Client: The target is a bacterial peptide methionine sulfoxide reductase: MVDRVPEGWTVVAYEGRSYGLTRTTRVHGQSISISAEELGGDDLISANVYRTRKAEHLRPCEVSEAKVLAFLRGWTPA

The starting antibody Fv is: VH: QVQLVQSGAEVKKPGASVKVSCKAFGYTFITDIIHWVRQAPGQGLEWVGWINPNSGRTNYAQKFQGRVTMTRDTSISTAYMELSRLRSDDTAVYYCARFLVKDLALDIWGQGTMVTVSS VL: DIQMTQSPSSVSASVGDRVTIACRASESVSRLVNWYQQRPGKAPQLLIYAASNLQSGVPSRFSGSGSGTDFTLTINSLQPEDFATYYCQQILMAPLTFGGGTKLEIK

In silico complex, binder last:
Amino acid sequence: MVDRVPEGWTVVAYEGRSYGLTRTTRVHGQSISISAEELGGDDLISANVYRTRKAEHLRPCEVSEAKVLAFLRGWTPA
Amino acid sequence: QVQLVQSGAEVKKPGASVKVSCKAFGYTFITDIIHWVRQAPGQGLEWVGWINPNSGRTNYAQKFQGRVTMTRDTSISTAYMELSRLRSDDTAVYYCARFLVKDLALDIWGQGTMVTVSS
Amino acid sequence: DIQMTQSPSSVSASVGDRVTIACRASESVSRLVNWYQQRPGKAPQLLIYAASNLQSGVPSRFSGSGSGTDFTLTINSLQPEDFATYYCQQILMAPLTFGGGTKLEIK
Repeated sequence: MVDRVPEGWTVVAYEGRSYGLTRTTRVHGQSISISAEELGGDDLISANVYRTRKAEHLRPCEVSEAKVLAFLRGWTPA
Repeated sequence: QVQLVQSGAEVKKPGASVKVSCKAFGYTFITDIIHWVRQAPGQGLEWVGWINPNSGRTNYAQKFQGRVTMTRDTSISTAYMELSRLRSDDTAVYYCARFLVKDLALDIWGQGTMVTVSS
Repeated sequence: DIQMTQSPSSVSASVGDRVTIACRASESVSRLVNWYQQRPGKAPQLLIYAASNLQSGVPSRFSGSGSGTDFTLTINSLQPEDFATYYCQQILMAPLTFGGGTKLEIK
């Protein structure tokens, strides 16, 4: 799910609106920040993803896990 | 009329900083993104970065990261770009432009601000 | 970074001619390419957005096409005011790179 998110900032579509989608991969690839900001609006999806040998751990930032997962599943190329 | 009006020309020495302003008229400032683009004399266009006036969030081209700061004051519909540790190859016209979200395009450009860096 | 390669870098043409300017992206940018006109000493002006949509107020002699990596701007029946420099820009991914420009000069 996170693997298809491009590194850096990219314009994407979600639910008929445009978002700036940002991925920042930190040292060793084990910590990933994801941020999606609605362009021209106030919607924001933000989360950190931590990877271990056994699993990915999603840590939403002031939004629900359901909202983050819906976005990560539903965004498309612009 | 929708327009962006920029501050006047600047002459700076290497090592100094410059802050360019961009005031928006005729539209709701927070609804669209402000981009900054520069053009060295006789050269093409180079994207510097953007600021989202609603959130204050920014994105900078990597070559300017650490030297550029983009801010805004929504109470006066004005965006700013500050570039520090100036060098001679920063000599350029600096434009602000509105990125119209519905069209994903730079549809309105400021008149440009010439920044000259010379010893 | 996505590179945008414009060709030709310059072209001489006469009033009434048809000119085509090409822009190639180093990787797919979908239809997320804009075209700008810049007259000497002036700010750029938007001509075409999303590869083929004509900006309001732009004469119908301008048109754009393309998707993926290959894009063109076409100017039919050149007018004296069309002698300028033209830039493509991809807006898919930061940095939002411009092509190197195509200078269109009067013959």

Consultant: Every structure and binding outcome here is computed, not measured.

Client: Numbering each chain sequentially, would glutamine in place of VL Leu32 tighten or loosen the grip?

Consultant: Loosen it greatly, the prediction says. This CDR-L1 leucine rests against target Ala78. Glutamine yields no reliable pose, so its contacts are unknown, but a polar amide may suit that small nonpolar neighbor poorly. The start remains the baseline.

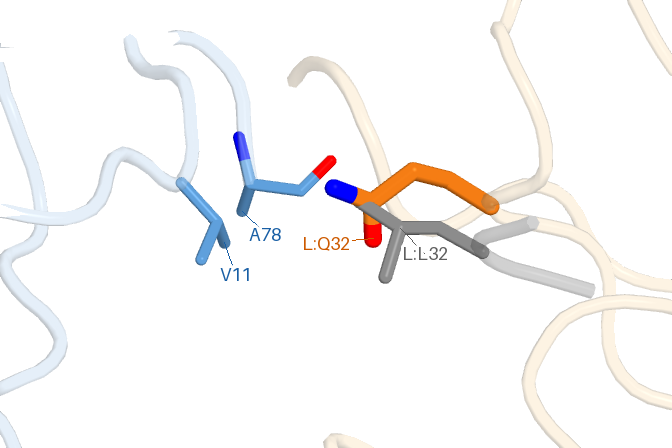
Glutamine in place of VL Leu32 near target Val11 and Ala78, with the old side chain gray, the new orange and the target blue. Here and below, any dashes link polar atoms that lie close in one sampled model; the text counts only contacts that most of the models share.

Client: Evaluate glycine in place of VH Arg57 with valine in place of VL Leu92: better, worse or equivalent?

Consultant: A far worse predicted binder. In the baseline, Arg57 of CDR-H2 forms a salt bridge with target Glu37 and a hydrogen bond with Ser35. Leu92 of CDR-L3 lies against target Thr10 and pairs backbones with Val11. The variant cannot be placed confidently, and neither mutation can be blamed alone.

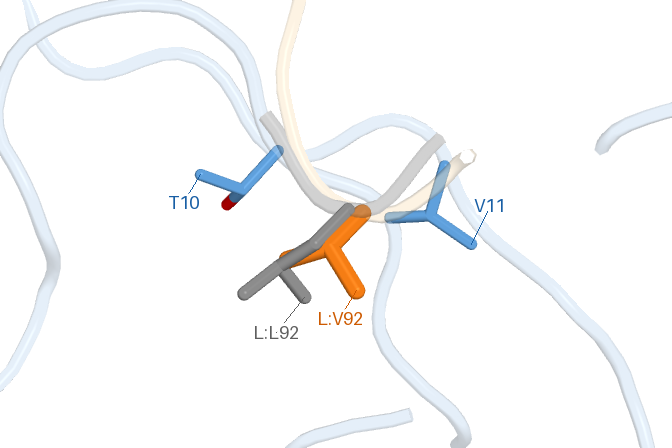
Valine in place of VL Leu92, beside target Thr10 and Val11.

Client: Tell me what arginine in place of VH Asn54 does to affinity.

Consultant: Raises it, as modelled. The CDR-H2 asparagine only grazes target Gly41 and Asp42. Arginine lies along that loop, hydrogen-bonds to the Gly40 and Gly41 backbone and forms a salt bridge with Asp42. Its reach and positive charge plausibly suit an acidic loop with accessible backbone. VL Met93 also gains contact with target Pro6. This becomes the baseline.

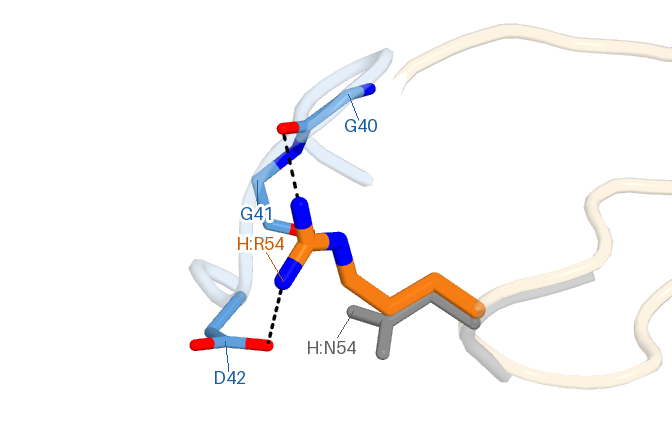
Arginine in place of VH Asn54, with target Gly40, Gly41 and Asp42.

Client: Does affinity improve with serine in place of VH Asn52 and isoleucine in place of VH Val101?

Consultant: No, predicted affinity drops. Isoleucine in CDR-H3 keeps valine's contact with target Leu39 and adds Gly40, but serine in CDR-H2 loses asparagine's hydrogen bond to target Glu37. Serine may be too short, though this step does not separate the mutations.

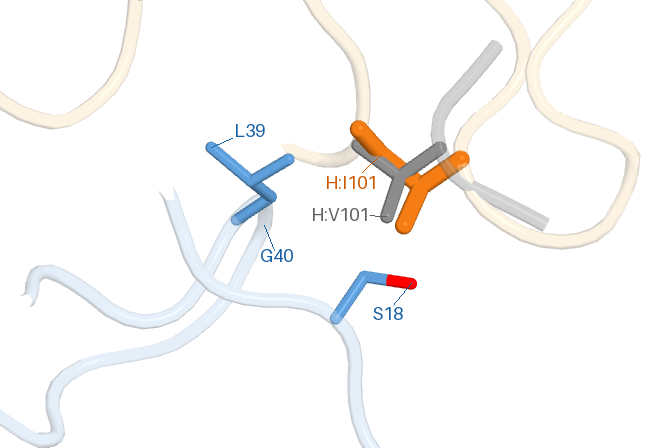
Isoleucine in place of VH Val101, with target Ser18, Leu39 and Gly40.

Client: Claim: leucine in place of VL Ile91 with phenylalanine in place of VL Leu92 beats the baseline. Agree or disagree?

Consultant: Disagree; it is expected to bind far worse. Ile91 only brushes target Val11, while Leu92 holds the target strand at Thr10 and Val11. An aromatic ring might fit badly there, but no trustworthy pose emerges to show it.

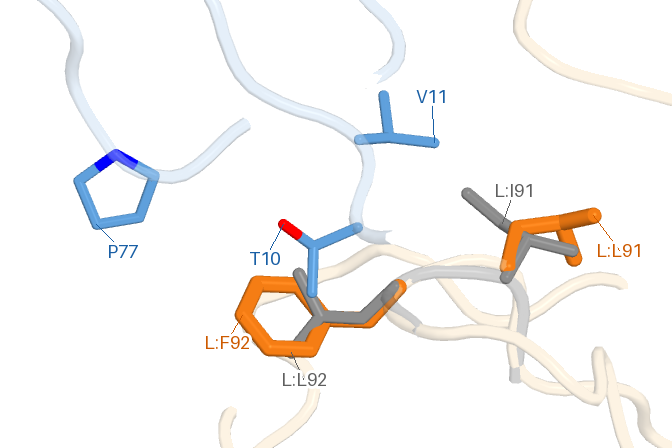
Leucine and phenylalanine in place of VL Ile91 and Leu92, near target Thr10, Val11 and Pro77.

Client: Would lysine in place of VH Arg54 and threonine in place of VH Arg57 tighten or loosen the grip?

Consultant: Loosen it, by prediction. Lysine keeps the salt bridge to target Asp42 but loses the backbone bonds to Gly40 and Gly41. Threonine trades a salt bridge with target Glu37 for a hydrogen bond. Arginine's branched head may offer more than charge at position 54, although either mutation could contribute.

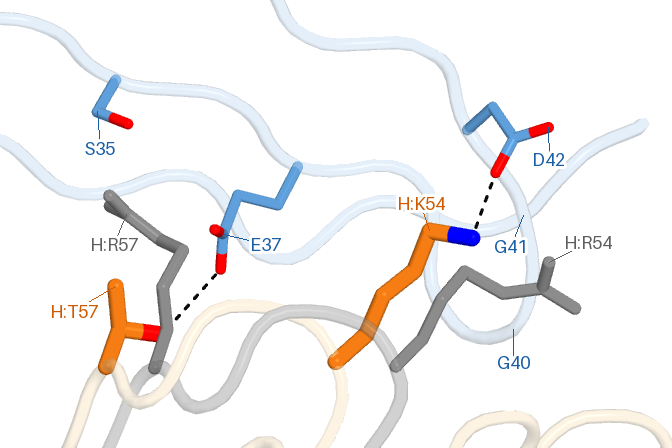
Lysine and threonine in place of VH Arg54 and Arg57, with target Glu37, Gly40, Gly41 and Asp42.

Client: How do you rate histidine in place of VH Val101 with lysine in place of VL Ala94?

Consultant: A much worse binder, as computed. Val101 sits against target Leu39, and Ala94 of CDR-L3 nestles against target Trp9 with their backbones hydrogen-bonded. Larger, polar side chains may disrupt these close fits, but the variant has no dependable pose.

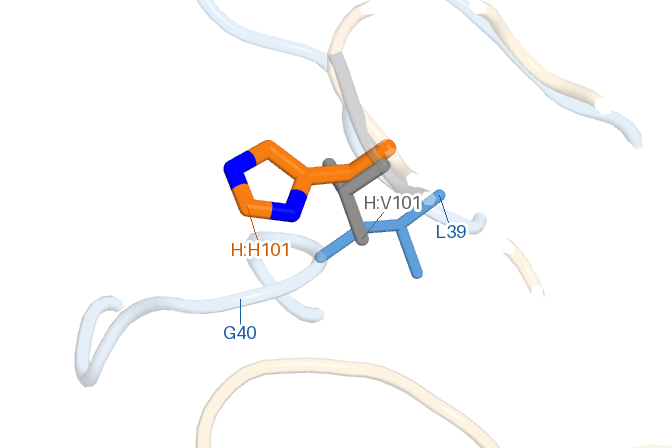
Histidine in place of VH Val101, laid onto the earlier design's pose near target Leu39 and Gly40.

Client: What does valine in place of VL Ile91 do to affinity?

Consultant: Raises it in the prediction, so valine joins the baseline. It is one carbon smaller, and both residues merely skim target Val11 from CDR-L3. The contacts do not explain the gain.

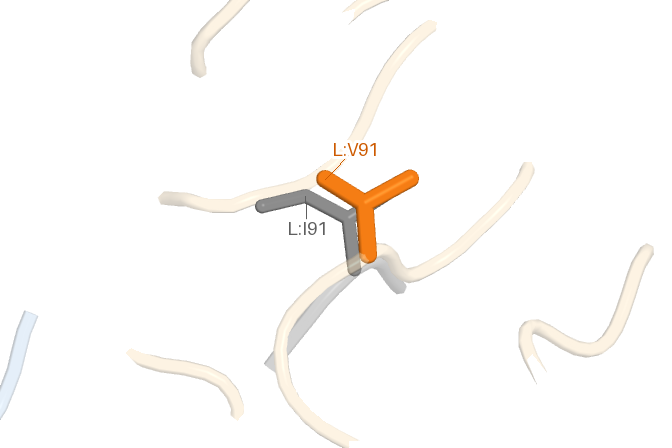
Valine in place of VL Ile91, with no target residue close enough to draw.

Client: Do leucine in place of VH Asn52 and histidine in place of VL Leu32 improve affinity?

Consultant: No, modelled affinity falls. Histidine turns a light touch on target Ala78 into closer packing and a bond to its backbone. Leucine at 52 meets target Glu37 but cannot hydrogen-bond to the carboxylate as asparagine does. That loss may outweigh the added contacts.

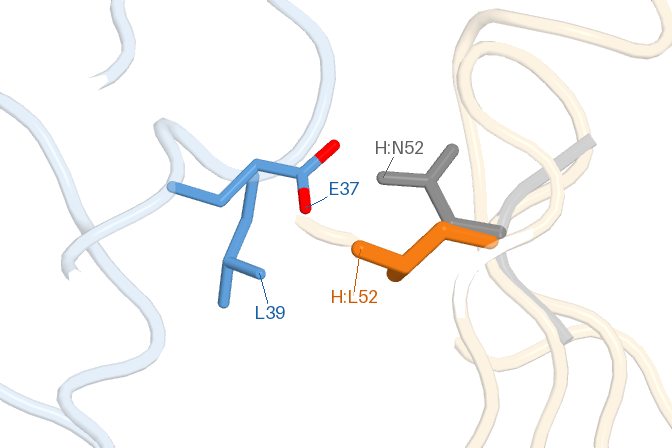
Leucine in place of VH Asn52, beside target Glu37 and Leu39.

Client: Claim: asparagine in place of VH Thr31 with serine in place of VL Leu96 beats the baseline. Agree?

Consultant: Agree, it is predicted to bind better, and both mutations carry forward. Position 31 in CDR-H1 grazes target Gly40 either way, while serine in CDR-L3 gives up leucine's faint contact with target Trp9. These contacts reveal neither the cause nor which mutation matters.

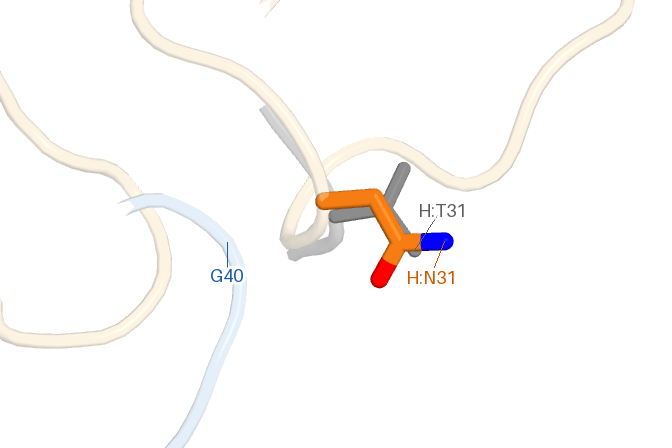
Asparagine in place of VH Thr31, near target Gly40.

Client: Would serine in place of VH Arg57 tighten or loosen the grip?

Consultant: Likely neither, by prediction, so arginine stays. Its packing and salt bridge with target Glu37 give way to a hydrogen bond from serine. A positive charge therefore seems dispensable here when a hydroxyl can engage the carboxylate.

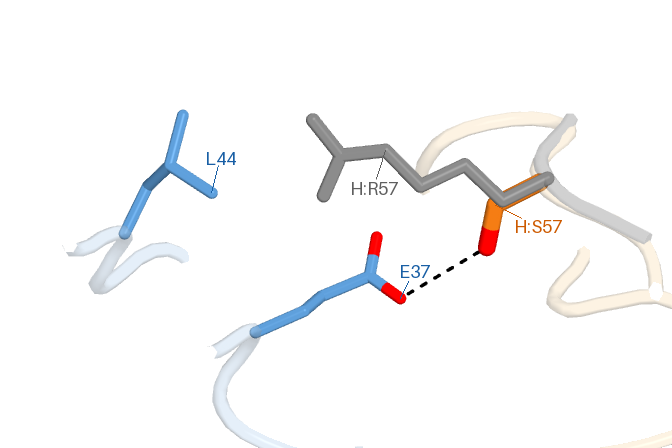
Serine in place of VH Arg57, with target Glu37 and Leu44.

Client: Evaluate glycine in place of VL Ala51: better, worse or equivalent?

Consultant: Equivalent in computed binding. Neither residue at this CDR-L2 position makes lasting contact with the target, which probably explains why losing a methyl group matters little. The baseline keeps alanine.

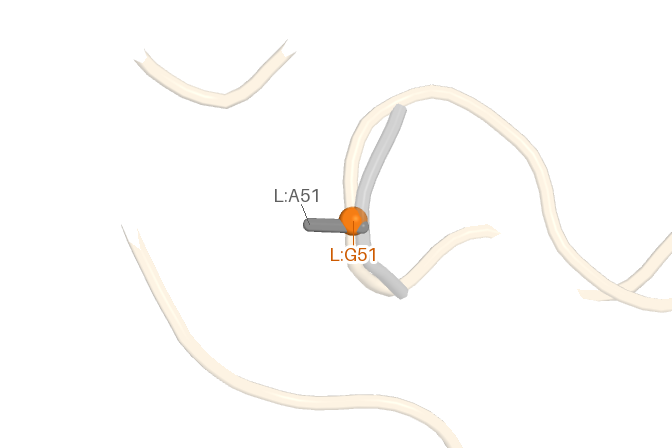
Glycine in place of VL Ala51, with no target residue near enough to show.

Client: Tell me what leucine in place of VH Ile33 and threonine in place of VL Ser30 do to affinity.

Consultant: They raise predicted affinity, and both enter the baseline. Position 33 in CDR-H1 still only brushes target Leu39, and position 30 in CDR-L1 still bonds to the backbone of target Ala78. Both mutations preserve side-chain character, and the unchanged contacts leave the gain unexplained.

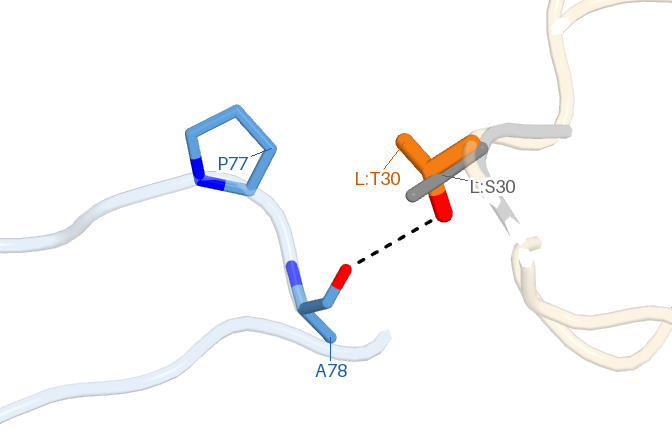
Threonine in place of VL Ser30, beside target Pro77 and Ala78.

Client: Does affinity improve with tyrosine in place of VH Leu33 and asparagine in place of VL Met93?

Consultant: No, it is expected to drop. Tyrosine presses on target Leu39 and hydrogen-bonds to Glu37. Asparagine in CDR-L3 replaces methionine's packing against target Thr10 with bonds to Thr10 and the Trp9 backbone. VH Arg54 also gains a bond to target Gly41's backbone. Perhaps the new bonds fail to repay the cost of stripping water from polar groups.

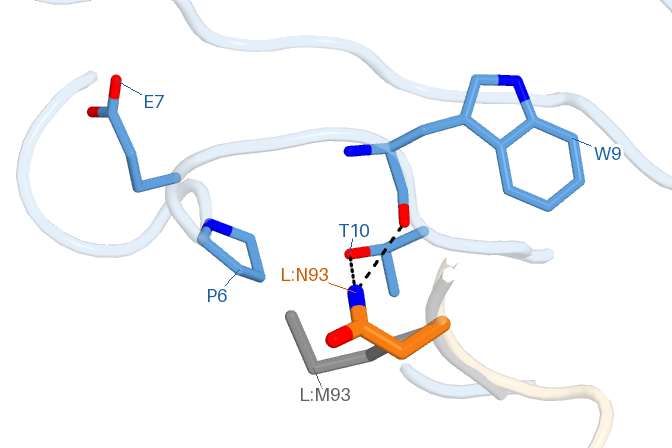
Asparagine in place of VL Met93, with target Pro6, Glu7, Trp9 and Thr10.

Client: Claim: glycine in place of VH Arg54 with glutamine in place of VL Leu92 beats the baseline. Agree or disagree?

Consultant: Disagree; modelled binding is far worse. Glycine abandons arginine's hold on target Gly40, Gly41 and Asp42. Glutamine keeps the backbone pairing with target Val11 and adds a bond there, but loses leucine's packing against Thr10. VL Thr30 and Leu32 also release target Ala78, and VL Met93 leaves Thr10. New contacts from VH Asn52 to target Glu38 and VH Arg57 to target Leu44 apparently cannot compensate.

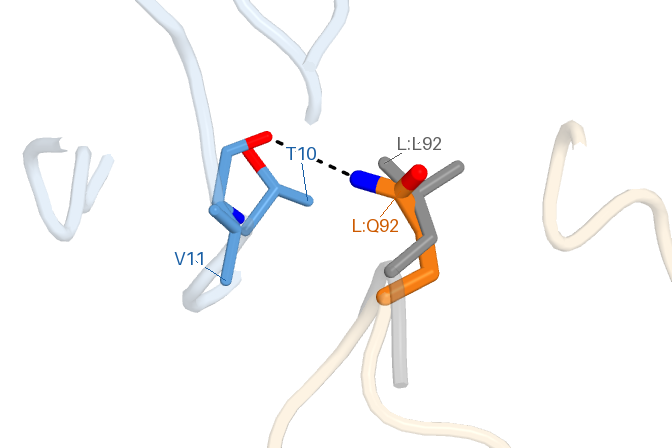
Glutamine in place of VL Leu92, beside target Thr10 and Val11.

Client: Would leucine in place of VH Trp50 and glutamine in place of VH Asn52 tighten or loosen the grip?

Consultant: Probably neither, as computed, so the baseline stands. Within CDR-H2, leucine still meets target Trp9, and glutamine keeps the hydrogen bond to target Glu37 while adding packing. VH Leu33, Arg54 and Arg57 also settle against target Leu39, Asp42 and Leu44, respectively. Retaining a nonpolar group and an amide may be enough.

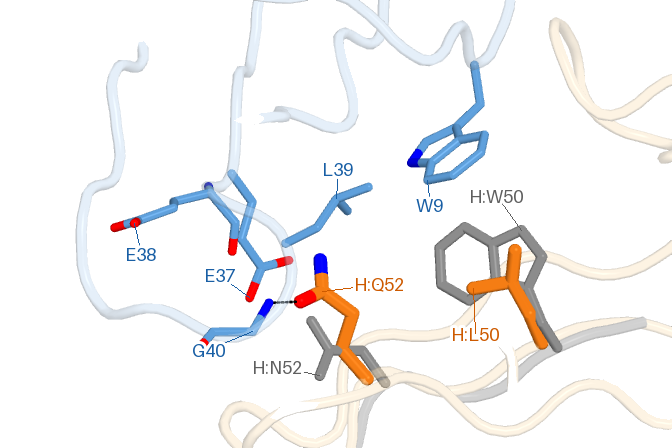
Leucine and glutamine in place of VH Trp50 and Asn52, with target Trp9 and Glu37 through Gly40.

Client: Which design ranks best overall?

Consultant: The one with VH Asn31, Leu33 and Arg54 and VL Thr30, Val91 and Ser96, predicted to bind far better than the start: VH: QVQLVQSGAEVKKPGASVKVSCKAFGYTFINDLIHWVRQAPGQGLEWVGWINPRSGRTNYAQKFQGRVTMTRDTSISTAYMELSRLRSDDTAVYYCARFLVKDLALDIWGQGTMVTVSS VL: DIQMTQSPSSVSASVGDRVTIACRASESVTRLVNWYQQRPGKAPQLLIYAASNLQSGVPSRFSGSGSGTDFTLTINSLQPEDFATYYCQQVLMAPSTFGGGTKLEIK

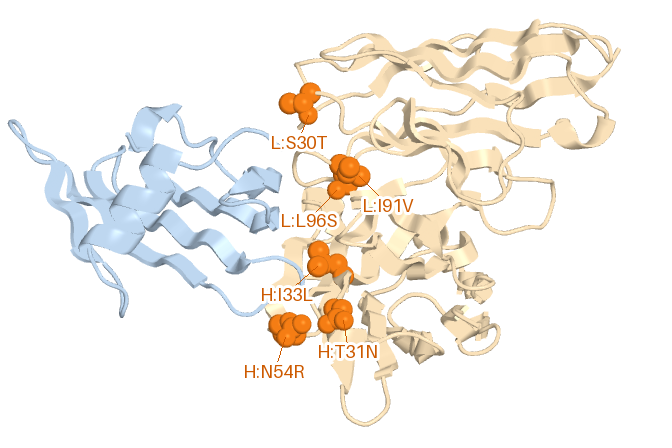
The final complex, with the target pale blue, the binder pale orange and side chains differing from the start as orange spheres.

Client: What does this target want from a binder?

Consultant: The predictions favor arginine at VH 54, reaching both target Asp42 and the neighboring glycine backbone. Around target Glu37 they favor hydrogen-bond donors: an amide at VH 52, the unvaried VH Ser55, and arginine or serine at VH 57.

Along target Trp9 to Val11, they favor backbone pairing and nonpolar packing from VL Leu92 and Ala94, supported by VL Met93, VH Leu104 and a hydrophobic VH 50. VH Val101 covers target Leu39, while VL Thr30 and Leu32 hold target Ala78. Valine is preferred to isoleucine at VL 91.

They argue against glutamine at VL 32. With less certainty, because those mutations come in pairs, they also disfavor replacing VL Leu92 or VH Arg54, removing the amide at VH 52, and putting large polar residues at VH 101 or VL 94. Extra hydrogen bonds alone do not ensure better predicted binding.